# A Minibinder at the Surface of a Gamma Carbonic Anhydrase Family Protein

The site on this alphaproteobacterial gamma carbonic anhydrase family protein posed a problem of mixed chemistry. Strands rich in nonpolar side chains lay beside a helical stretch where aromatic rings alternated with acids. A binder had to cover greasy surface while accommodating the charges next to it.

Target sequence: MIIEFEEKKPVIADDIFVAPTAAVIGDVSIGEGSSVWFGAVIRGDYGPIRIGSGCSIQDNVVIHVNHSSDGLVFPTIIEDDCIIGHGAVIEGCRLGKGCLIGMNAVILPKASLGEGCVVAAGSVIKTGEEIPPYSLLAGTPAIIKRTFDGPSDDLTWAVSEYRQLSVKYQSRSKIITSKRGSL

Starting binder, a 68-residue helical minibinder: SDREELRALARRYGEPKEILVAAFYLADVDSPEEVRERRRRDPAIREEMSEEDLLRVWELAKRIYGRN

Computed backbone of the complex, before any changes:
Amino acid sequence: MIIEFEEKKPVIADDIFVAPTAAVIGDVSIGEGSSVWFGAVIRGDYGPIRIGSGCSIQDNVVIHVNHSSDGLVFPTIIEDDCIIGHGAVIEGCRLGKGCLIGMNAVILPKASLGEGCVVAAGSVIKTGEEIPPYSLLAGTPAIIKRTFDGPSDDLTWAVSEYRQLSVKYQSRSKIITSKRGSL
Amino acid sequence: SDREELRALARRYGEPKEILVAAFYLADVDSPEEVRERRRRDPAIREEMSEEDLLRVWELAKRIYGRN
């Protein structure tokens, strides 16, 4: 579902996969080659959400924004080629290019992850954390477990795998309304 | 190659990101006993992965991402 809210319409690149059960609301932009999967909610009501190219926003991901009591908006910015794993919660933060966010991870407001970071499944990145590029984070609260020397070809490969799967869903799937008694 | 095998393992599980997270997380571990201990302690390593596959991912990760 693509929802206009208070005269703000999502701007979604042509020909990307948006699952029928996904909800994209308000001040949201999504770049080419990205995908939005089943049950994901991207809600740009209090402020903007900017999602780059080649990102996968996977099943039941929640992306929102935040603001301070003084009205300062904390937008959500997800740069190109990020993998946002199932059930992750991303709120009012910045993810640099090529981040991998593990399933059910939580990225709290004003956090900023540099390029190529990996957040292990179930981890919580605390409010306002500034994480250098190429860091592996794990825990609740998360800490840096190790760093990498630079970009990973295997992360680039995984981004491609999810992009290819999204193309298959666009061409090889259809909604069926009734299938009874079949075993 | 080691990368081709890691990617083949990732495809078999249908979730490339999970295998890569495990690989990155375990690459600096020196023993299979510590791999098992990290699996028990850390919810970030998914219980659905067989021990055989976890240890294989670890061996590959050491060669691909490990220091020295």
């Amino acid at each position: 579902m693509i929802i206009e809210f208070e005269e703000k319409k999502p701007v979604i690149a042509d020909d990307i996969f948006v699952a029928p059960t996904a909800a994209v609301i308000g001040d949201v932009s999504i770049g080419e080659g990205s995908s939005v999967w089943f049950g994901a909610v991207i809600r740009g009501d209090y402020g903007p959400i900017r999602i780059g190219s080649g990102c996968s926003i996977q099943d039941n991901v929640v992306i929102h924004v935040n603001h301070s009591s003084d009205g300062l908006v904390f937008p959500t910015i997800i740069e190109d080629d990020c993998i946002i794993g199932h059930g992750a919660v991303i709120e009012g933060c910045r993810l640099g290019k090529g981040c991998l966010i593990g399933m059910n991870a939580v990225i709290l407001p004003k956090a900023s992850l540099g390029e190529g970071c990996v957040v292990a499944a179930g981890s919580v990145i605390k409010t306002g954390e500034e994480i250098p590029p190429y860091s592996l984070l794990a825990g609740t609260p998360a800490i840096i477990k190790r760093t990498f020397d630079g970009p990973s070809d295997d992360l680039t490969w995984a981004v491609s795998e999810y992009r290819q799967l999204s193309v298959k869903y666009q061409s090889r799937s259809k909604i069926i309304t009734s299938k009874r008694g079949s075993l | 190659s080691d990368r081709e095998e890691l990617r083949a393992l990732a495809r078999r599980y249908g979730e490339p990101k999970e295998i890569l997270v495990a690989a990155f997380y375990l690459a600096d571990v020196d023993s299979p006993e510590e791999v098992r201990e990290r699996r028990r302690r850390d919810p970030a390593i998914r219980e659905e992965m067989s021990e055989e596959d976890l240890l294989r991912v670890w061996e590959l990760a050491k060669r691909i991402y490990g220091r020295n």

All structures and binding effects here were computed rather than measured, and may be mistaken. Every mutation was in the binder, and each step was compared with the parent sequence, the best design up to that point.

## The acidic helix and its neighbours

Step 1 made Arg11Gln and Tyr65His. Arg11 had lain against the target's Trp157 and paired with Glu161, while Tyr65 had hydrogen-bonded to Asp154 and the Arg146 backbone. The mutations were predicted to reduce affinity. No reliable placement emerged, so neither could be singled out.

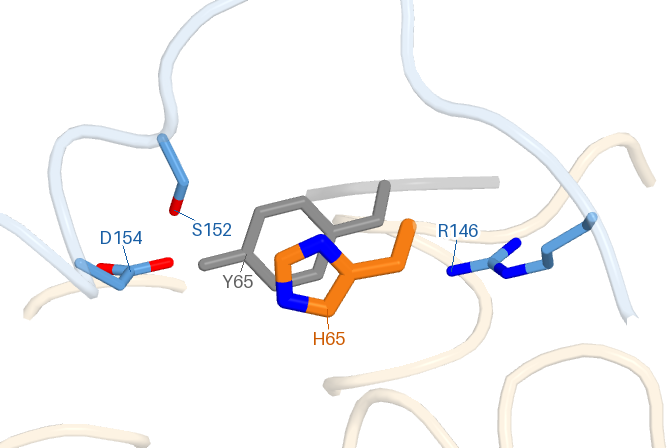
Tyr65His near the target's Arg146 and Asp154, with the old side chain gray, the new one orange and target residues blue. Each close-up shows one of several predicted models, with close polar atoms joined by dashes; the text goes by what most predictions agree on, which may be fewer bonds.

Step 2 combined Arg3Asp with Pro43Gln. Arg3 had formed a salt bridge with the target's Asp154, and Pro43 had grazed Ala121. The modelled complex bound less tightly than the parent's, and its geometry was uncertain. Putting an acid opposite an acid may have contributed.

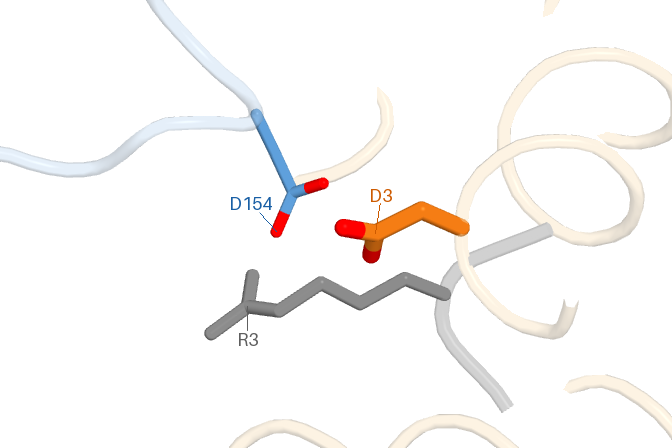
Arg3Asp, laid onto the earlier pose, beside the target's Asp154.

Step 3 introduced Pro16Val and Leu20Arg. Pro16 had rested on the target's Trp157 and Tyr162, and Leu20 on Asp154 and Leu155. Predicted affinity worsened, with no dependable pose. A long, charged arginine may have fitted poorly in the leucine's space.

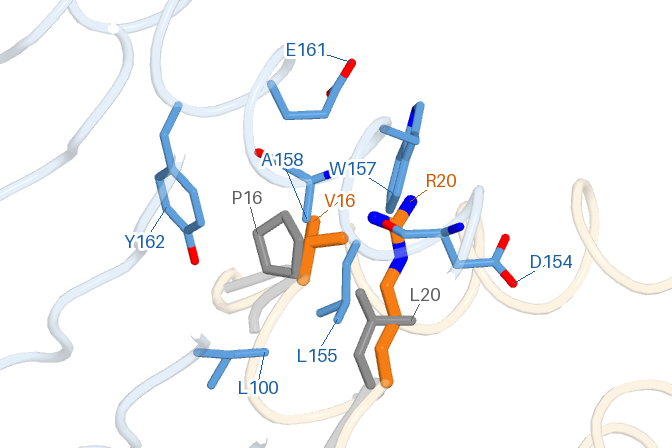
Leu20Arg and Pro16Val, laid onto the earlier pose, near the target's Asp154, Leu155, Trp157 and Tyr162.

## The strand face and its rim

Step 4 paired Arg7Ala with Phe24Leu. Arg7 had engaged the target's Asp154 and Trp157, while Phe24 had covered Val118, Phe148 and Leu155. With these mutations, the binder's hold was expected to loosen. The binder could not be placed reliably, perhaps because both side chains offered less surface.

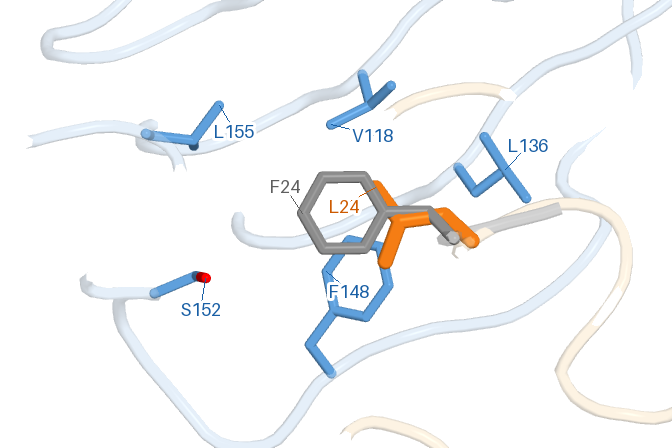
Phe24Leu among the target's Val118, Phe148 and Leu155.

Step 5 made Lys17Leu and Asp28Trp. Lys17 had hydrogen-bonded to the target's Gln58 and His86 while lying along Ile83, Leu100 and Tyr162. Asp28 had only brushed Arg146. The variant appeared in the prediction to underperform the parent sequence. Its position was unresolved, leaving the cause open.

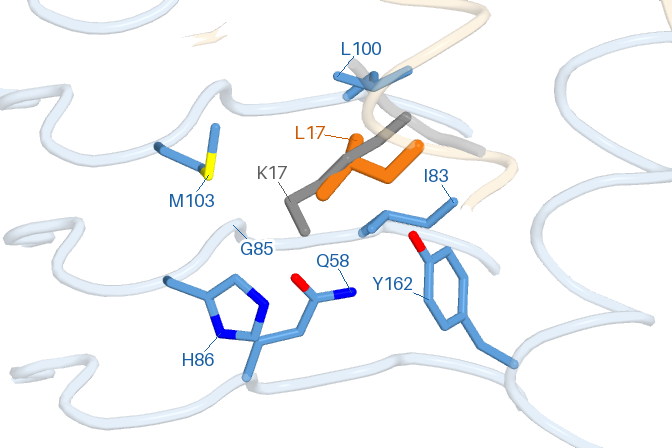
Lys17Leu amid the target's Gln58, Ile83, His86, Leu100 and Tyr162.

Step 6 brought Arg3Ala, Ala27Leu, Asp42Glu and Tyr65Met. Arg3 and Tyr65 had both bonded to the target's Asp154, Ala27 had skimmed Arg146, and Asp42 had lacked a steady partner. The set was predicted to lower affinity and gave no trustworthy pose. Removing these partners of Asp154 was one plausible cause.

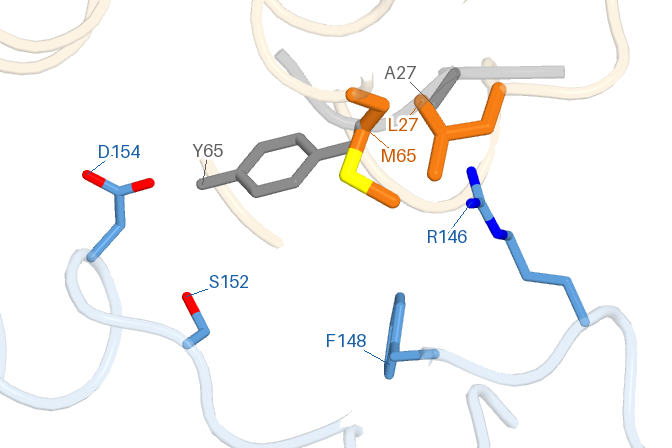
Tyr65Met and Ala27Leu, laid onto the earlier pose, near the target's Arg146 and Asp154.

Step 7 tested Pro16Lys and Tyr65Phe, altering the proline beside the target's Trp157 and Tyr162 and the tyrosine bonded to Asp154. The computed complex was weaker than the parent's, and its arrangement unclear. Like histidine and methionine, phenylalanine lacked the tyrosine hydroxyl, though none of these replacements was tried alone.

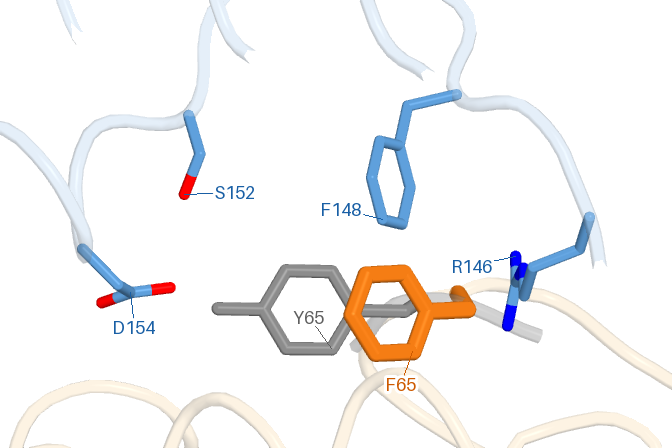
Tyr65Phe, laid onto the earlier pose, near the target's Arg146, Phe148 and Asp154.

Step 8 combined Arg7Pro, Glu15Leu, Phe24Pro and Asp42Ser. Arg7 had met the target's Asp154 and Trp157, Glu15 had hydrogen-bonded to His86 and Tyr162, Phe24 had covered the Val118 patch, and Asp42 had been free. Predicted affinity was roughly maintained, but in a different pose. Pro24 now met the target's Phe74 and Pro75, Ser42 grazed Ile77 and Glu79, and Pro7 and Leu15 made no lasting contact. Prolines may have distorted the helices, so the tie said little about the original site. The starting design remained the parent.

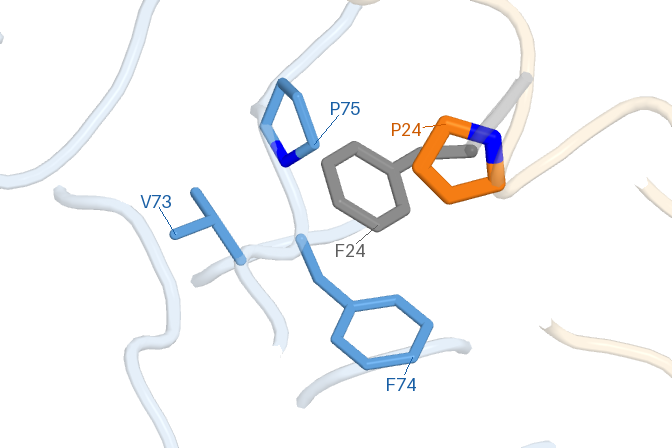
Phe24Pro near the target's Val73, Phe74 and Pro75, with the old binder laid onto the new pose.

Step 9 made Val21Ile and Phe24Met. Val21 had touched the target's Leu100 and Ala120, next to the Phe24 patch of Val118, Phe148 and Leu155. With both present, the modelled hold tightened, and this variant became the parent. The new side chains kept those nonpolar partners, and the binder's Leu20 reached Trp157, although Arg67 lost its salt bridge to the target's Asp149. A larger isoleucine beside a flexible methionine may have fitted the strands more closely.

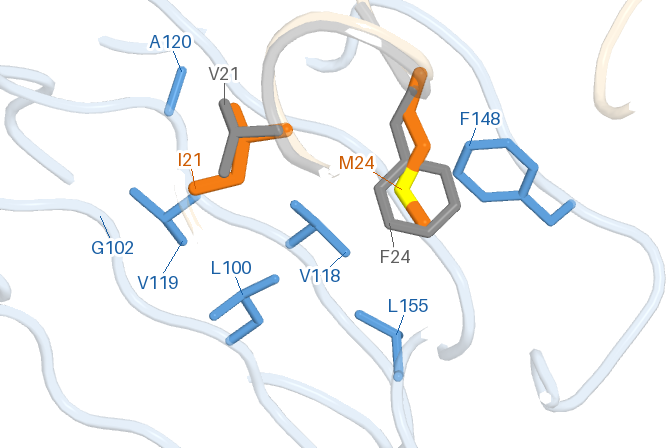
Phe24Met and Val21Ile against the target's Leu100, Val118, Ala120 and Phe148.

## Polar side chains around the core

Step 10 introduced Arg11Lys, Glu15Leu, Asp28Trp and Arg67Trp. Arg11 had contacted the target's Trp157 and Glu161, and Glu15 had bonded to His86. Asp28 had paired with the target's Arg146, which also lay near Arg67. The variant was predicted to fall far short of the parent sequence, with no credible pose. Bulky tryptophans may have crowded the Arg146 edge, consistent with the earlier setback involving Asp28Trp.

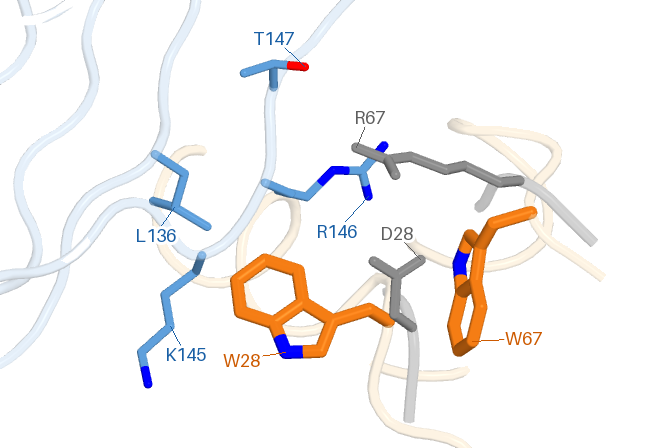
Asp28Trp and Arg67Trp, laid onto the earlier pose, near the target's Lys145 and Arg146.

Step 11 paired Lys17Leu with Glu48Arg. Lys17 had bonded to the target's Gln58 amid Ile83, Leu100 and Tyr162, while Glu48 had no steady contact. The pair was predicted to enhance affinity and was carried forward. Leu17 kept the nonpolar contacts and a backbone hydrogen bond with Tyr162, and Arg48 reached the target's Met103, while Met24 lost touch with Leu155. Leucine plausibly spared the cost of burying a charge. Its different showing in step 5 may have reflected the accompanying Asp28Trp or the earlier parent.

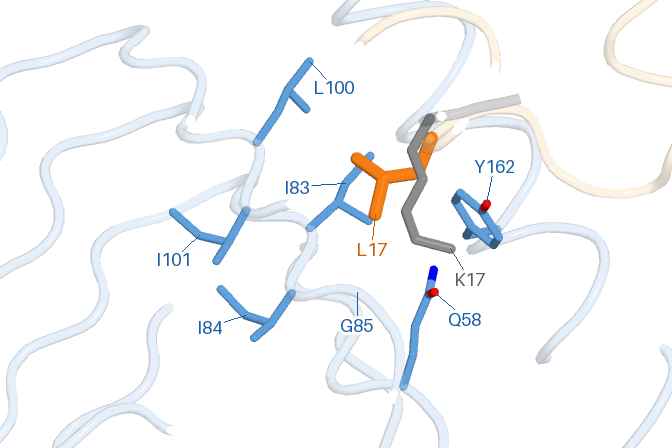
Lys17Leu among the target's Gln58, Ile83, Leu100 and Tyr162.

## The Asp154 and Ala121 flanks

Step 12 made Arg7Tyr and Asp42Tyr. Arg7 had paired with the target's Asp154 and leaned on Trp157, and Asp42 had remained unengaged. The modelled complex bound about as tightly as the parent's, and neither mutation was kept. Tyr7 hydrogen-bonded to Asp154 and touched Trp157, while Tyr42 met Ala120 and bonded to the Ala121 backbone. These gains may have been offset by lost salt bridges, from the binder's position 7 to Asp154 and from its Asp28 to Arg146.

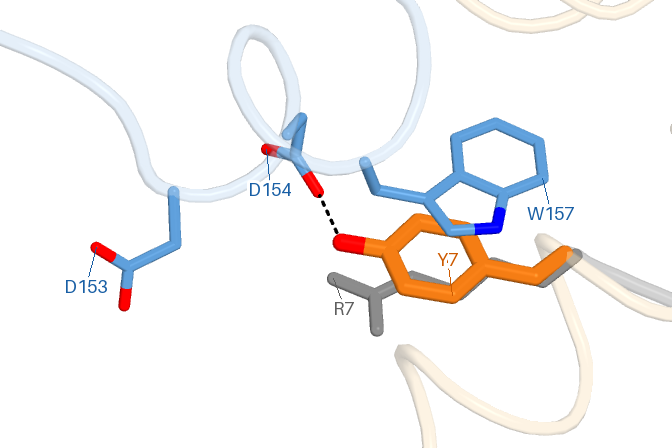
Arg7Tyr beside the target's Asp153, Asp154 and Trp157.

Step 13 combined Tyr25Glu, Arg39Leu, Asp42Tyr and Val57Leu. Only Tyr25 had made steady contact, with the target's Leu136 and Ala138. Predicted affinity improved, and all four were retained. Glu25 lay against Ala120, Tyr42 bonded to the Ala121 backbone, and the binder's Arg41 also reached Ala121, though the Asp28 salt bridge lapsed. Neither leucine held a target contact. Closer seating around Ala121 may have helped, but Tyr42 could not take sole credit, given step 12.

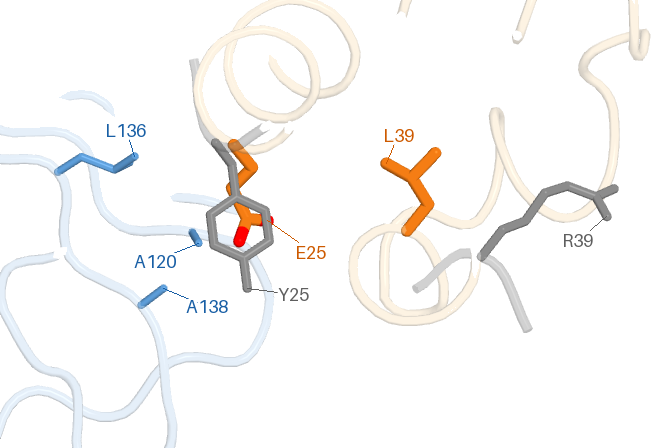
Tyr25Glu and Arg39Leu, with the target's Ala120, Leu136 and Ala138.

Step 14 joined Arg7Tyr to Glu15Leu. Arg7 had still engaged the target's Asp154 and Trp157, whereas Glu15 now only brushed His86 and Tyr162. With these mutations the hold was expected to tighten, and both entered the parent sequence. Tyr7 lay against Trp157 and hydrogen-bonded to Asp154, including its backbone, a bond absent in step 12. That fit may have mattered, although Leu15, without a steady target contact, could have acted indirectly.

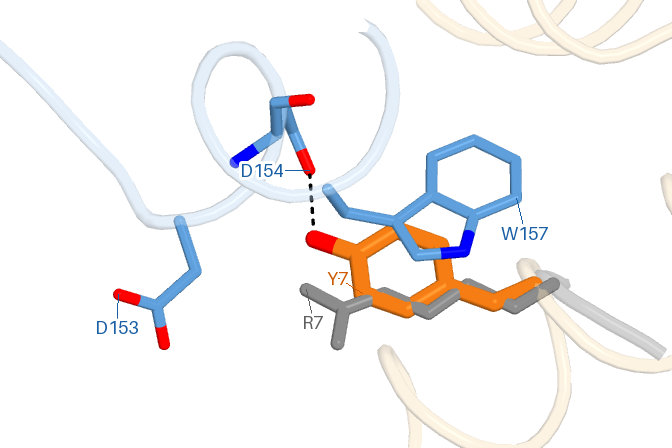
Arg7Tyr with the target's Asp153, Asp154 and Trp157.

## The central helix and the Trp157 face

Step 15 made Leu17Lys, Leu20Arg, Ile21Leu and Arg67Tyr. Leu17 had touched the target's Ile83, Leu100 and Tyr162, Leu20 its Asp154 and Trp157, and Ile21 its Leu100, Val118 and Ala120. Arg67 had sat near Arg146. In the prediction, this variant greatly underperformed the parent sequence and had no settled position. Adding positive charges to the nonpolar face was a likely liability, in keeping with steps 3 and 11.

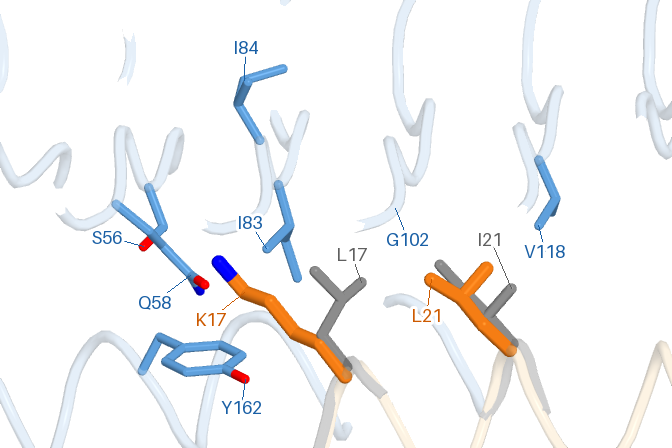
Ile21Leu and Leu17Lys, laid onto the earlier pose, near the target's Gln58, Ile83, Val118 and Tyr162.

Step 16 introduced Arg11Glu and Arg38Ile. Arg11 had formed a salt bridge with the target's Glu161, and Arg38 had no steady partner. The pair was predicted to enhance affinity and was adopted. Glu11 hydrogen-bonded to Trp157 but sat near the like-charged Glu161. Ile38 made no lasting contact, while the binder's Arg41 gained a bond to the Ala121 backbone. The new hydrogen bonds may have outweighed the repulsion, but the contacts did not fully explain the gain.

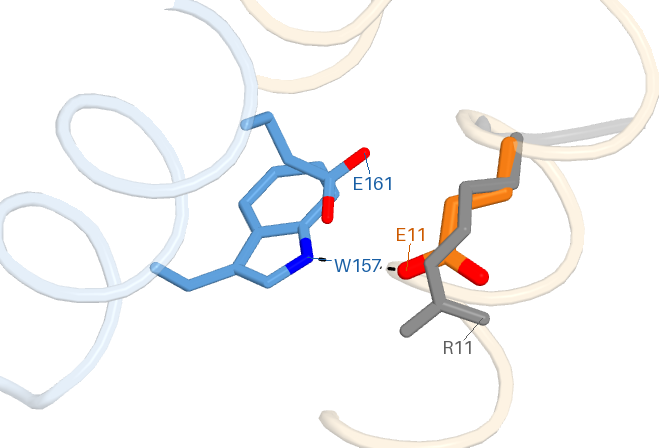
Arg11Glu beside the target's Trp157 and Glu161.

Step 17 made Tyr7Arg and Ile21Val. Tyr7 had engaged the target's Asp154 and Trp157, and Ile21 its Leu100 and Val118. The computed complex bound far less tightly than the parent's. Arg7 restored the Asp154 salt bridge without the backbone bond, and Val21 touched Val118 and Ala120 but not Leu100. Although the Asp28 salt bridge also returned, the result suggested that close fit mattered more here than ion pairs.

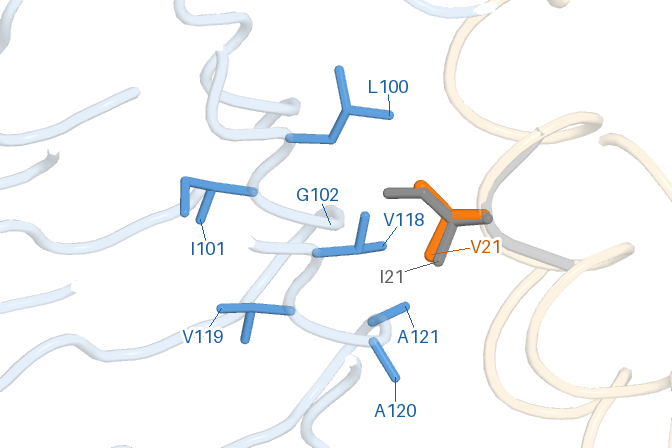
Ile21Val near the target's Leu100, Val118 and Ala120.

## The whole interface

The best design came from step 16. It was predicted to bind far better than the starting design, with a confidently modelled interface.

Final binder: SDREELYALAERYGLPLEILIAAMELADVDSPEEVREILRRYPAIRERMSEEDLLRLWELAKRIYGRN

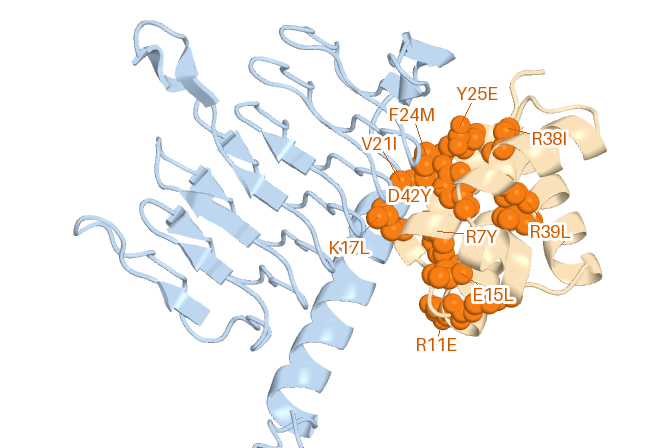
The final complex, with the target pale blue, the binder pale orange and side chains that differ from the start as orange spheres.

The predictions favored a nonpolar core on the binder's second helix. Leu17 met the target's Ile83, Leu100 and Tyr162, Ile21 covered Leu100 and Val118, and Met24 reached Val118 and Phe148. The binder's Pro16 and Leu20 extended this face to Trp157.

Around that core, they favored polar groups able to hydrogen-bond closely. The binder's Tyr7, Tyr65 and Arg3 surrounded the target's Asp154, Glu11 bonded to Trp157, and Arg41 and Tyr42 held the Ala121 backbone.

They disfavored variants with positive charges at binder positions 16, 17 or 20, tryptophan at 28, or replacements for Arg3 or Tyr65, as well as the joint return to Arg7 and Val21. Since every step changed several residues, these preferences were inferred from combinations. Overall, the models favored snug nonpolar contact edged by hydrogen bonds, even at the cost of salt bridges.